Nanobody substitutions against a Purpureocillium ABM domain-containing protein

The target is an ABM domain-containing protein from Purpureocillium, possibly a single domain of it: MTLTTKRGLSVHISLFIAPENVSRFFEAFKPVYEKTLAEPECLFIEAYLASDDPGHIRLVENWDASVEFLKARSGREEFKDYFAFIETLFVKPRRIEVFNRLDGFYAARE

The starting binder is a nanobody, numbered sequentially along its chain: DVQLVESGGGLVQPGGSLRLSCAASESISFWDSMAWYRQGPGEQRELVAVIISGVYPKYADSVKGRFTISRDNAKNMVYLLMSNLRPEDTAVYYCNRRRDKPWGQGTQVTVSS

This is the structural model for those sequences.
């Protein structure tokens, strides 16, 4: 079995925020989510709460793009205030992991 | 956890320059917010400079225009270029990820005539 990775990237982000500030995060995130969803390179975006840790947020984003594209995107002026604000909510550093999406291992029902 | 080692401090005259270095024990994510802090005698540790999400430098008002933060991801290094130094910049300088808890030993900067 030969693994191929022509489906782009998946970015997995964990945020660690005091539970009382989770709603403030999502208020700030909502317009960023909407801009991200409107970008043609964004194939998927979803947010989660950890079932056993009320301040642990997970974001998963799938991109038809390179890591270089994502790095350049993070430098757009429209995200500057968002990044500065959400960092004030962190109780420890966020975790960001980037994966190559595998061909042949994806299914979603509509 | 990433371990960070600060270096490059020393004794310098007012108006002088130093470049501080911060070596990371393992790769830091491009998007990690890396920062320099300082602590003067009998004072609380204060944020001096940060690269927010790897892209946006921001500075304390007391150092704007004089200090420059930068990073070299290939070398796992963070730098603080300090110019036009003043006696009030005298402190132990620390490097860390924003909101991370372990602190290194820091590097002493002393500005004295």

Every structure and binding outcome here is computed, and none has been measured.

Problem. The first trial puts leucine in place of the binder's Phe30 (CDR1) and isoleucine in place of Val55 (CDR2). These rest against target helix residues Lys71 and Gly75, respectively. How does the variant compare with its parent, the best design so far?

Solution. It is far inferior by the score, and no reliable binding pose emerges. Both substitutions keep hydrophobic character, so shape may matter, but their effects cannot be separated here.

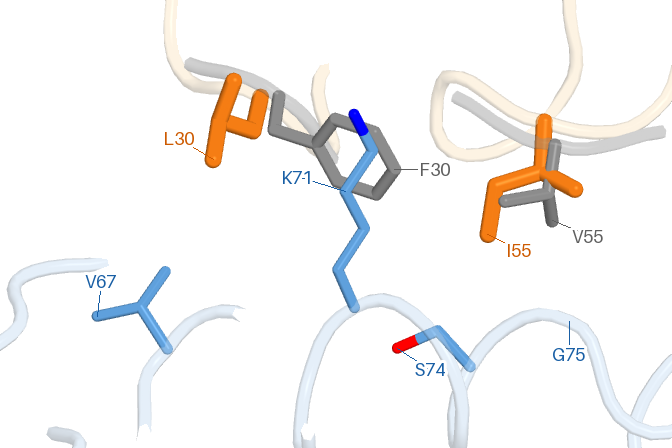
Leu30 and Ile55 near target Lys71 and Gly75, with old side chains gray, new ones orange and target residues blue. These views use one predicted model apiece and draw its polar contacts as dashes; the description keeps to bonds found in a majority of the models.

Problem. What happens with only leucine in place of Phe30, the binder's contact with target Lys71?

Solution. This is predicted to be highly damaging, again with no dependable pose. Leu30 alone suffices for the loss, perhaps because a flat ring covers the lysine's hydrocarbon stem better than a branched chain does.

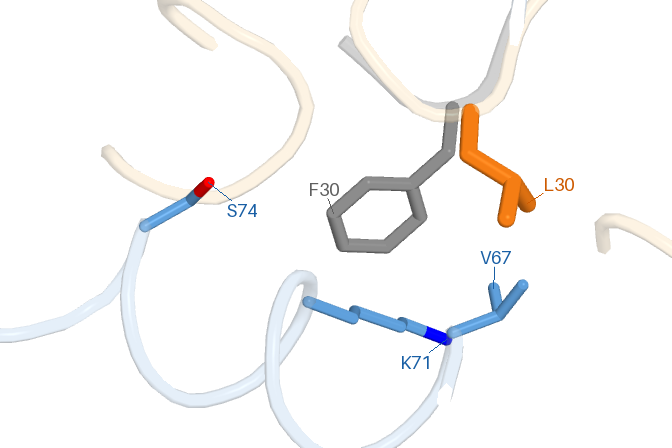
Leucine in place of Phe30, near target Val67, Lys71 and Ser74.

Problem. The binder's Trp31 packs against target Leu70, Lys71, Ile96 and Val98, hydrogen-bonds to Ser74 and makes a backbone hydrogen bond with Arg94. How does tyrosine fare in its place?

Solution. It comes out far behind in the prediction, without a convincing pose. Tryptophan's double ring bridges a helix and a strand of the target, a span tyrosine probably cannot fill.

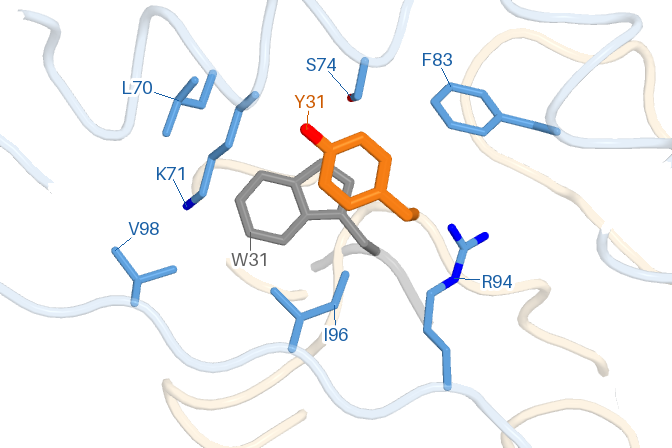
Tyrosine in place of Trp31, among target Leu70, Lys71, Ser74, Ile96 and Val98.

Problem. In CDR2, the binder's Ser53 touches target Phe83 and hydrogen-bonds to Arg94. What does asparagine in its place do?

Solution. The variant is superior by the score and becomes the parent. Asn53 keeps both contacts, while the binder's Tyr56 loses a hydrogen bond to the target's Gly75 backbone. The amide may fit this polar spot better, though the contacts show no obvious gain.

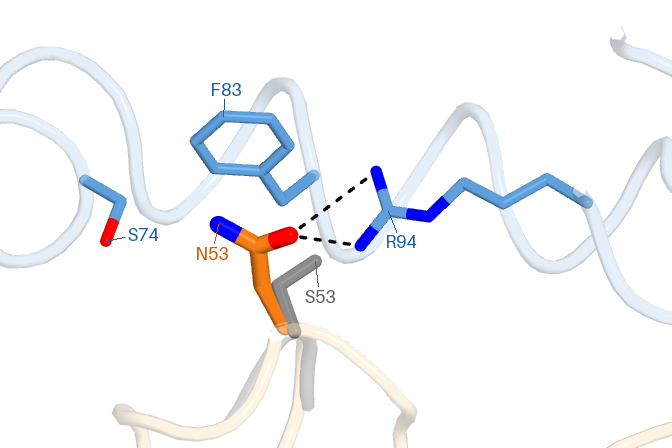
Asparagine in place of Ser53, near target Ser74, Phe83 and Arg94.

Problem. This trial puts proline in place of both Ile52 and Arg98 of the binder. Ile52 lies against target Phe83 and Ala84, and Arg98, in CDR3, against Glu87. What follows?

Solution. The pair is predicted to be severely damaging, and the complex cannot be modelled with confidence. Proline restricts the backbone and removes its hydrogen-bond donor, which could distort either loop.

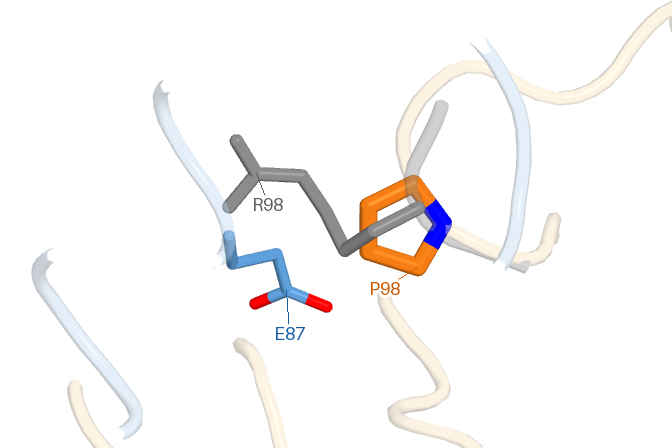
Proline in place of Arg98 near target Glu87, with the variant overlaid on the parent's pose.

Problem. The binder receives histidine in place of Ser33, which hydrogen-bonds to target Glu87, and serine in place of Asn53, which contacts Phe83 and Arg94. How does it rank?

Solution. It falls far behind in the prediction and has no trustworthy pose. Ser53 was compatible with the starting complex, so suspicion rests on His33, whose ring may be too bulky beside the glutamate.

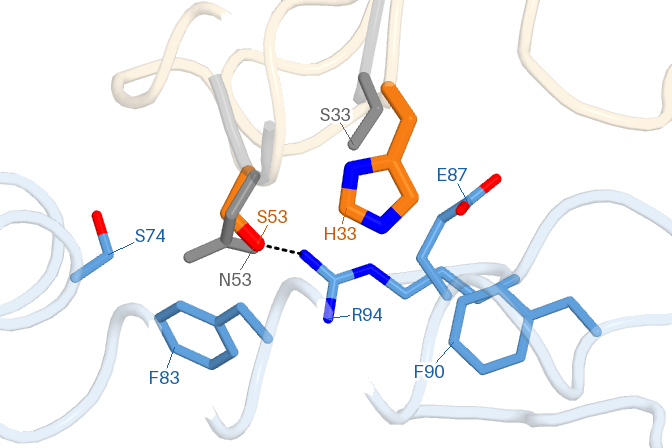
His33 and Ser53, near target Phe83, Glu87 and Arg94.

Problem. In the binder's CDR3, Arg98 touches target Glu87, while Arg99 packs against Phe90 and Lys92 and hydrogen-bonds to the Phe90 backbone. What comes of proline in place of Arg98 with lysine in place of Arg99?

Solution. The pair comes out ahead in the prediction, and both are carried forward. Pro98 only grazes target Glu87 and Pro93. Lys99 still meets Lys92 and bonds to the backbones of both Thr88 and Phe90, whose carbonyls likely suit its amine. Neither earns sole credit, but Pro98's acceptance here points to Pro52 as the earlier difficulty.

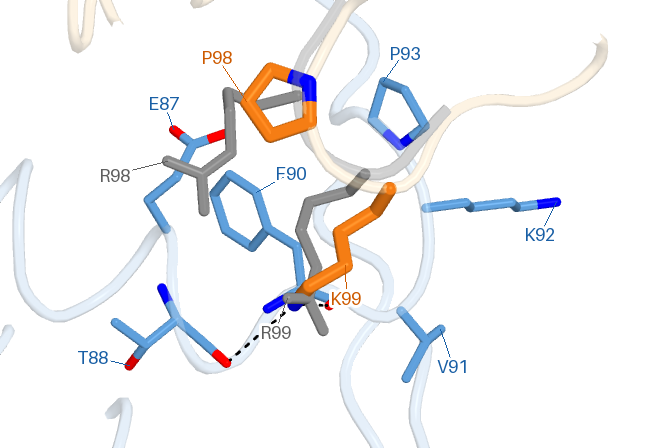
Pro98 and Lys99, near target Glu87, Thr88, Phe90 and Lys92.

Problem. The binder's Ser29 has no lasting target contact, and Asp100 rests on target Pro93. What is the effect of aspartate in place of Ser29 and leucine in place of Asp100?

Solution. They are predicted to be tolerated, with no clear gain, so the parent stays. Asp29 brushes target Ile96, Leu100 keeps the Pro93 contact, and the binder's Arg97 gains a hydrogen bond to the Arg94 backbone. Position 100 apparently needs no charge.

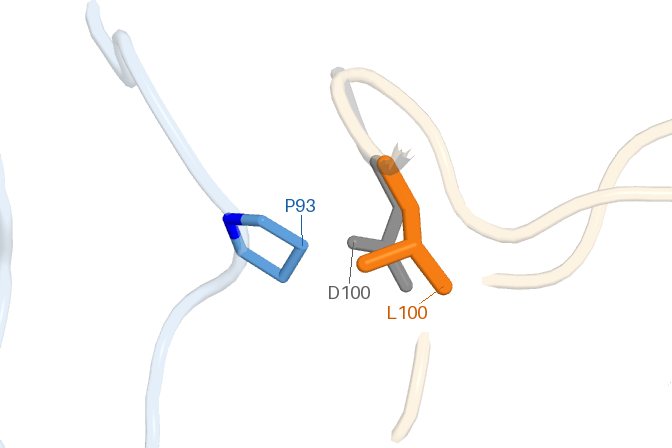
Leucine in place of Asp100, beside target Pro93.

Problem. Now the binder takes threonine in place of Ser29, which lacks a stable target contact, and glutamine in place of Asn53, the partner of target Phe83 and Arg94. What is the result?

Solution. By the score, this is greatly inferior. The pose moves, neither new residue holds a contact, and the binder's Trp31 loses its bond to target Ser74. Glutamine's extra length is the likelier cause, since position 29 had little to lose.

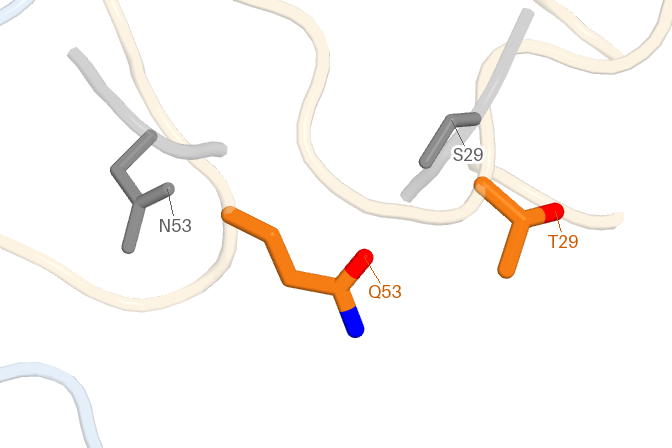
Thr29 and Gln53, with the parent overlaid on the new pose and no target residue near enough to draw.

Problem. Consider arginine in place of the binder's Asn53, next to target Phe83 and Arg94, with histidine in place of Tyr56. That tyrosine packs against target Gly75, Lys80 and Phe83 and hydrogen-bonds to the Ser74 and Arg76 backbones. How do they fare?

Solution. The prediction puts them far behind. Arg53 lies against Phe83 and Arg94, bringing positive charges together in a plausible repulsion. His56 keeps the packing but loses the Arg76 bond, and the binder's Trp31 loses its bond to Ser74.

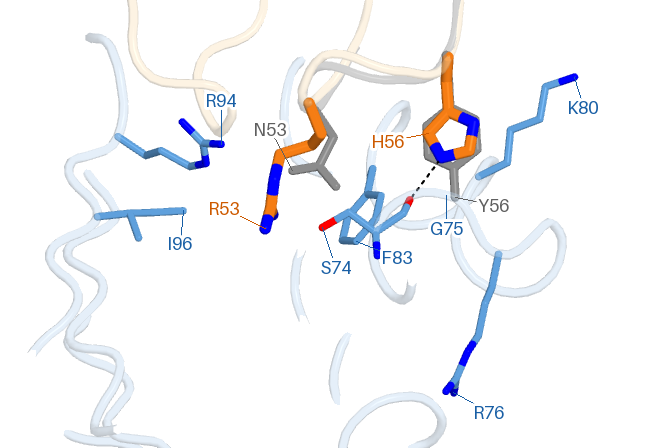
Arg53 and His56, near target Ser74, Lys80, Phe83 and Arg94.

Problem. The binder's Tyr56 lies among target Gly75, Lys80 and Phe83, while Pro98 lightly touches Glu87 and Pro93. What about proline in place of Tyr56 and threonine in place of Pro98?

Solution. The combination is predicted to be very damaging and yields no credible pose. Losing the broad ring at 56 is a likely reason, though Thr98 may contribute.

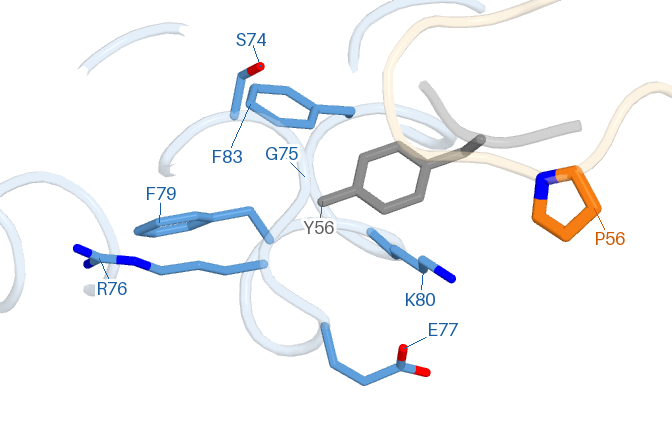
Proline in place of Tyr56, near target Gly75, Lys80 and Phe83.

Problem. With the same parent contacts, how does the binder do with methionine in place of Tyr56 and tyrosine in place of Pro98?

Solution. It is far inferior by the score. Met56 touches target Lys80 and Ala84, giving up Gly75, Phe83 and the backbone bonds. Tyr98 and the binder's Ile52 now pack against target Glu87, and Lys99 bonds to that residue's backbone but leaves Lys92. These gains seemingly cannot replace a ring at 56.

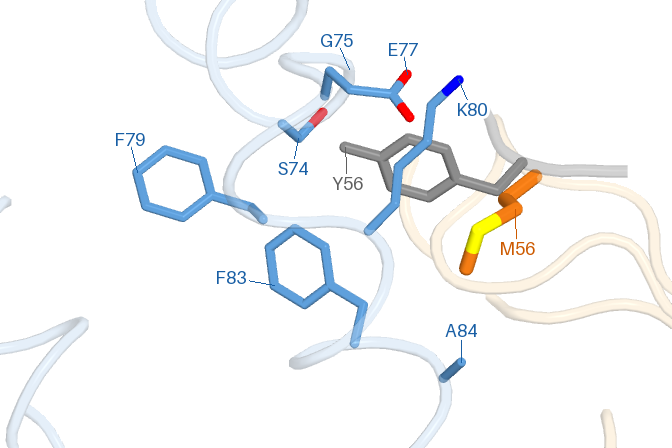
Methionine in place of Tyr56, near target Gly75, Lys80, Phe83 and Ala84.

Problem. The binder's Lys99 bonds to the target's Thr88 and Phe90 backbones and touches Lys92, and Asp100 meets Pro93. What changes with threonine in place of Lys99 and tyrosine in place of Asp100?

Solution. The variant comes out behind in the prediction. Thr99 packs against target Val91 and Lys92 but makes neither backbone bond, probably because it is too short. Tyr100 retains Pro93, and the binder's Arg97 gains a bond to the Arg94 backbone.

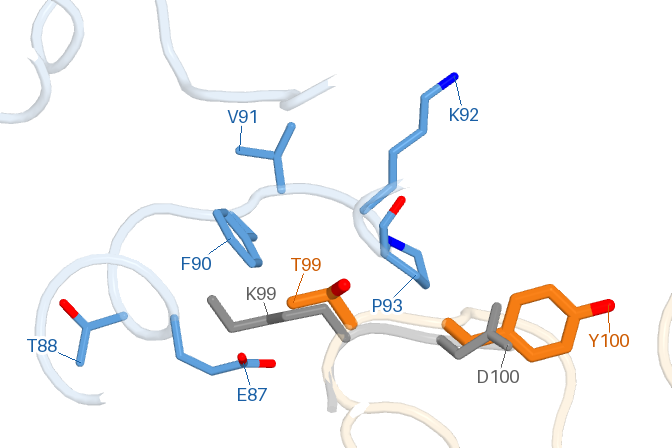
Thr99 and Tyr100, near target Thr88, Phe90, Lys92 and Pro93.

Problem. This trial has alanine in place of the binder's Val55, which rests on target Gly75, and phenylalanine in place of Tyr56, which contacts Ser74, Gly75, Arg76, Lys80 and Phe83. What happens without the valine's branches and the tyrosine's hydroxyl?

Solution. The substitutions are predicted to be advantageous, and both enter the parent. Ala55 skims target Ser74 and Gly75, while Phe56 packs against Gly75, Arg76, Phe79 and Lys80. The ring's fit appears to matter more than its former hydrogen bonds, although the smaller neighbor may share the credit.

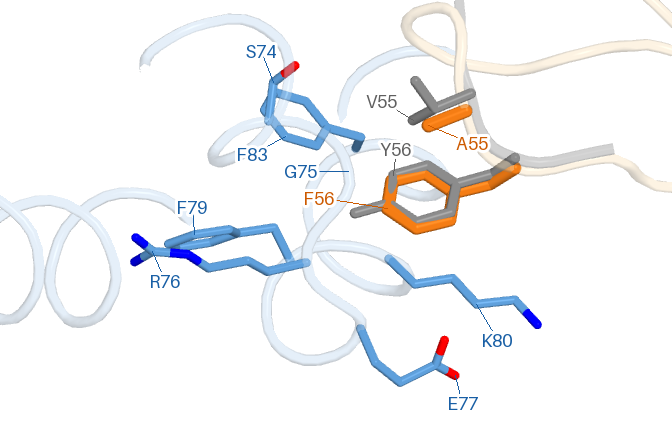
Ala55 and Phe56, near target Gly75, Arg76, Phe79 and Lys80.

Problem. The binder's Ala55 only just reaches target Ser74 and Gly75, as Lys58 does Ala84. How do tyrosine in place of Ala55 and arginine in place of Lys58 compare?

Solution. They are about level by the score and are not kept. Tyr55 packs against target Lys71, Ser74 and Gly75 and bonds to the Lys71 backbone, while Arg58 remains marginal. The binder's Phe56 loses target Arg76 and Phe79, which may cancel the gain.

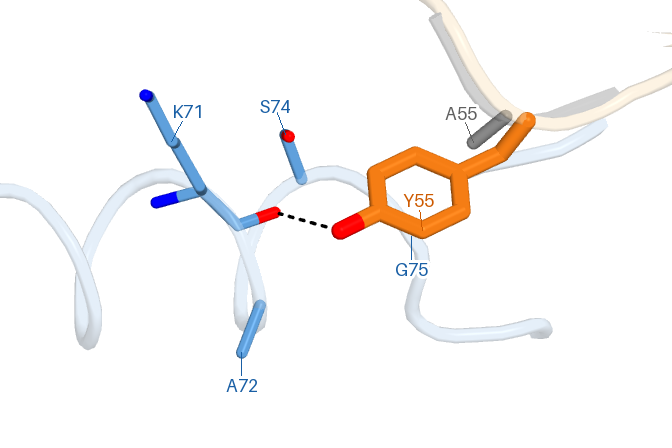
Tyrosine in place of Ala55, near target Lys71, Ser74 and Gly75.

Problem. What does valine do in place of the binder's Ser33, the hydrogen-bond partner of target Glu87?

Solution. The prediction leaves it far behind, with no reliable pose. Valine cannot bond to the carboxylate. Together with the histidine result, this suggests the site needs a side chain both small and polar.

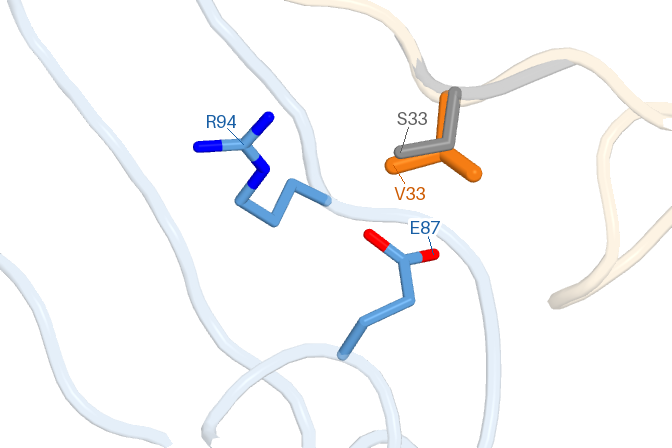
Valine in place of Ser33 near target Glu87 and Arg94, overlaid on the parent's pose.

Problem. The binder's Phe30 still lies against target Lys71. What is the outcome with tyrosine in its place?

Solution. Tyrosine is predicted to be tolerated, roughly matching the parent, which stays. It preserves the Lys71 contact, supporting the idea that the ring is what counts.

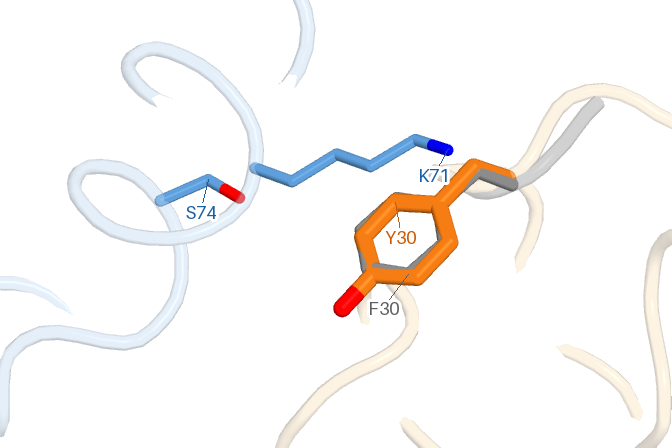
Tyrosine in place of Phe30, near target Lys71 and Ser74.

Problem. Take aspartate in place of the binder's Phe30, beside target Lys71, and glutamine in place of Trp31, which spans Leu70, Lys71, Ile96 and Val98. How does this polar pair rank?

Solution. It is much inferior by the score. Asp30 forms a salt bridge with target Lys71. Gln31 touches Ser74 and keeps the backbone bond with Arg94 but abandons the hydrophobic patch, and the binder's Phe56 loses target Phe79. The charge pair probably cannot repay so much lost packing.

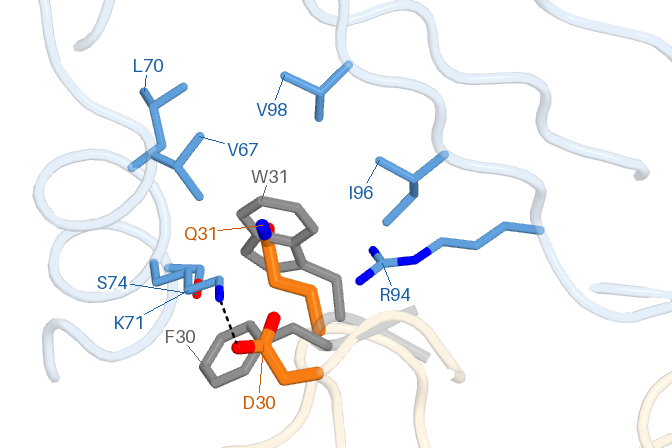
Asp30 and Gln31, near target Leu70, Lys71, Arg94 and Ile96.

Problem. The binder's Ile52 covers target Phe83 and Ala84. Asn53 touches Phe83 and, in this parent, hydrogen-bonds to both Arg94 and the Ser74 backbone. What follows from valine in place of Ile52 and aspartate in place of Asn53?

Solution. The pair is predicted to be strongly damaging. Val52 keeps only target Phe83. Asp53 gains a salt bridge with Arg94 but loses the Ser74 bond, likely because it lacks asparagine's donor group. The binder's Phe56 trades target Phe79 for Phe83. Either substitution could be responsible.

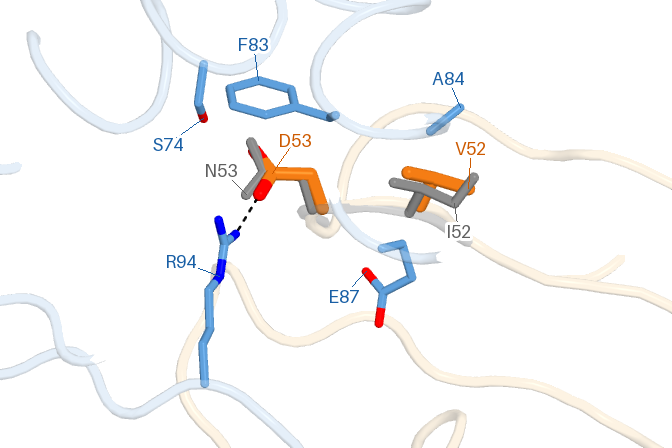
Val52 and Asp53, near target Ser74, Phe83, Ala84 and Arg94.

The best design overall carries Asn53, Ala55, Phe56, Pro98 and Lys99. It is far superior to the start by the score, with a confidently predicted interface: DVQLVESGGGLVQPGGSLRLSCAASESISFWDSMAWYRQGPGEQRELVAVIINGAFPKYADSVKGRFTISRDNAKNMVYLLMSNLRPEDTAVYYCNRPKDKPWGQGTQVTVSS

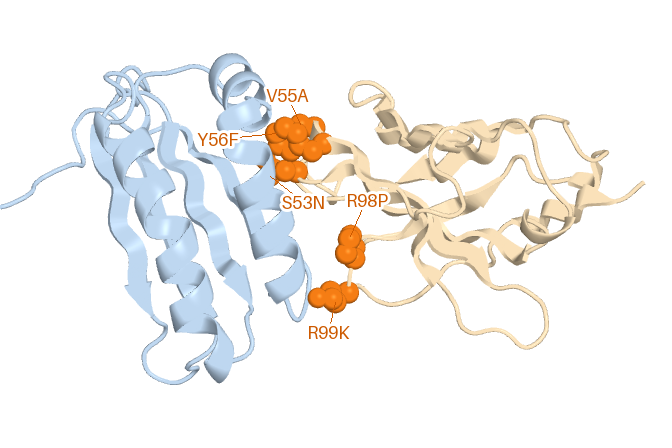
The final complex, with the target pale blue, the binder pale orange and side chains that differ from the start as orange spheres.

Against this target, the predictions favor aromatic packing at three binder positions: tryptophan at 31 across target Leu70, Lys71, Ile96 and Val98, phenylalanine or tyrosine at 30 against Lys71, and a six-membered ring at 56 beside Gly75 and Lys80, best as phenylalanine paired with Ala55. They also favor keeping the binder's Ile52 over target Phe83 and Ala84.

The preferred polar contacts are closely sized: binder Ser33 for target Glu87, a neutral Asn53 between Arg94 and the Ser74 backbone, and a long, basic side chain at 99, best as lysine beside Pro98, reaching the Phe90 backbone. The binder's Arg97 and Asp100 rest on target Pro93, with positions 29, 55, 58 and 100 appearing more permissive.

The predictions argue against removing or shrinking the key rings and against bulk or hydrophobicity at 33. From paired substitutions, they also disfavor proline at 52 or 56, a short side chain at 99, and longer or charged residues at 53. Neither new salt bridge rescues a variant that gives up packing.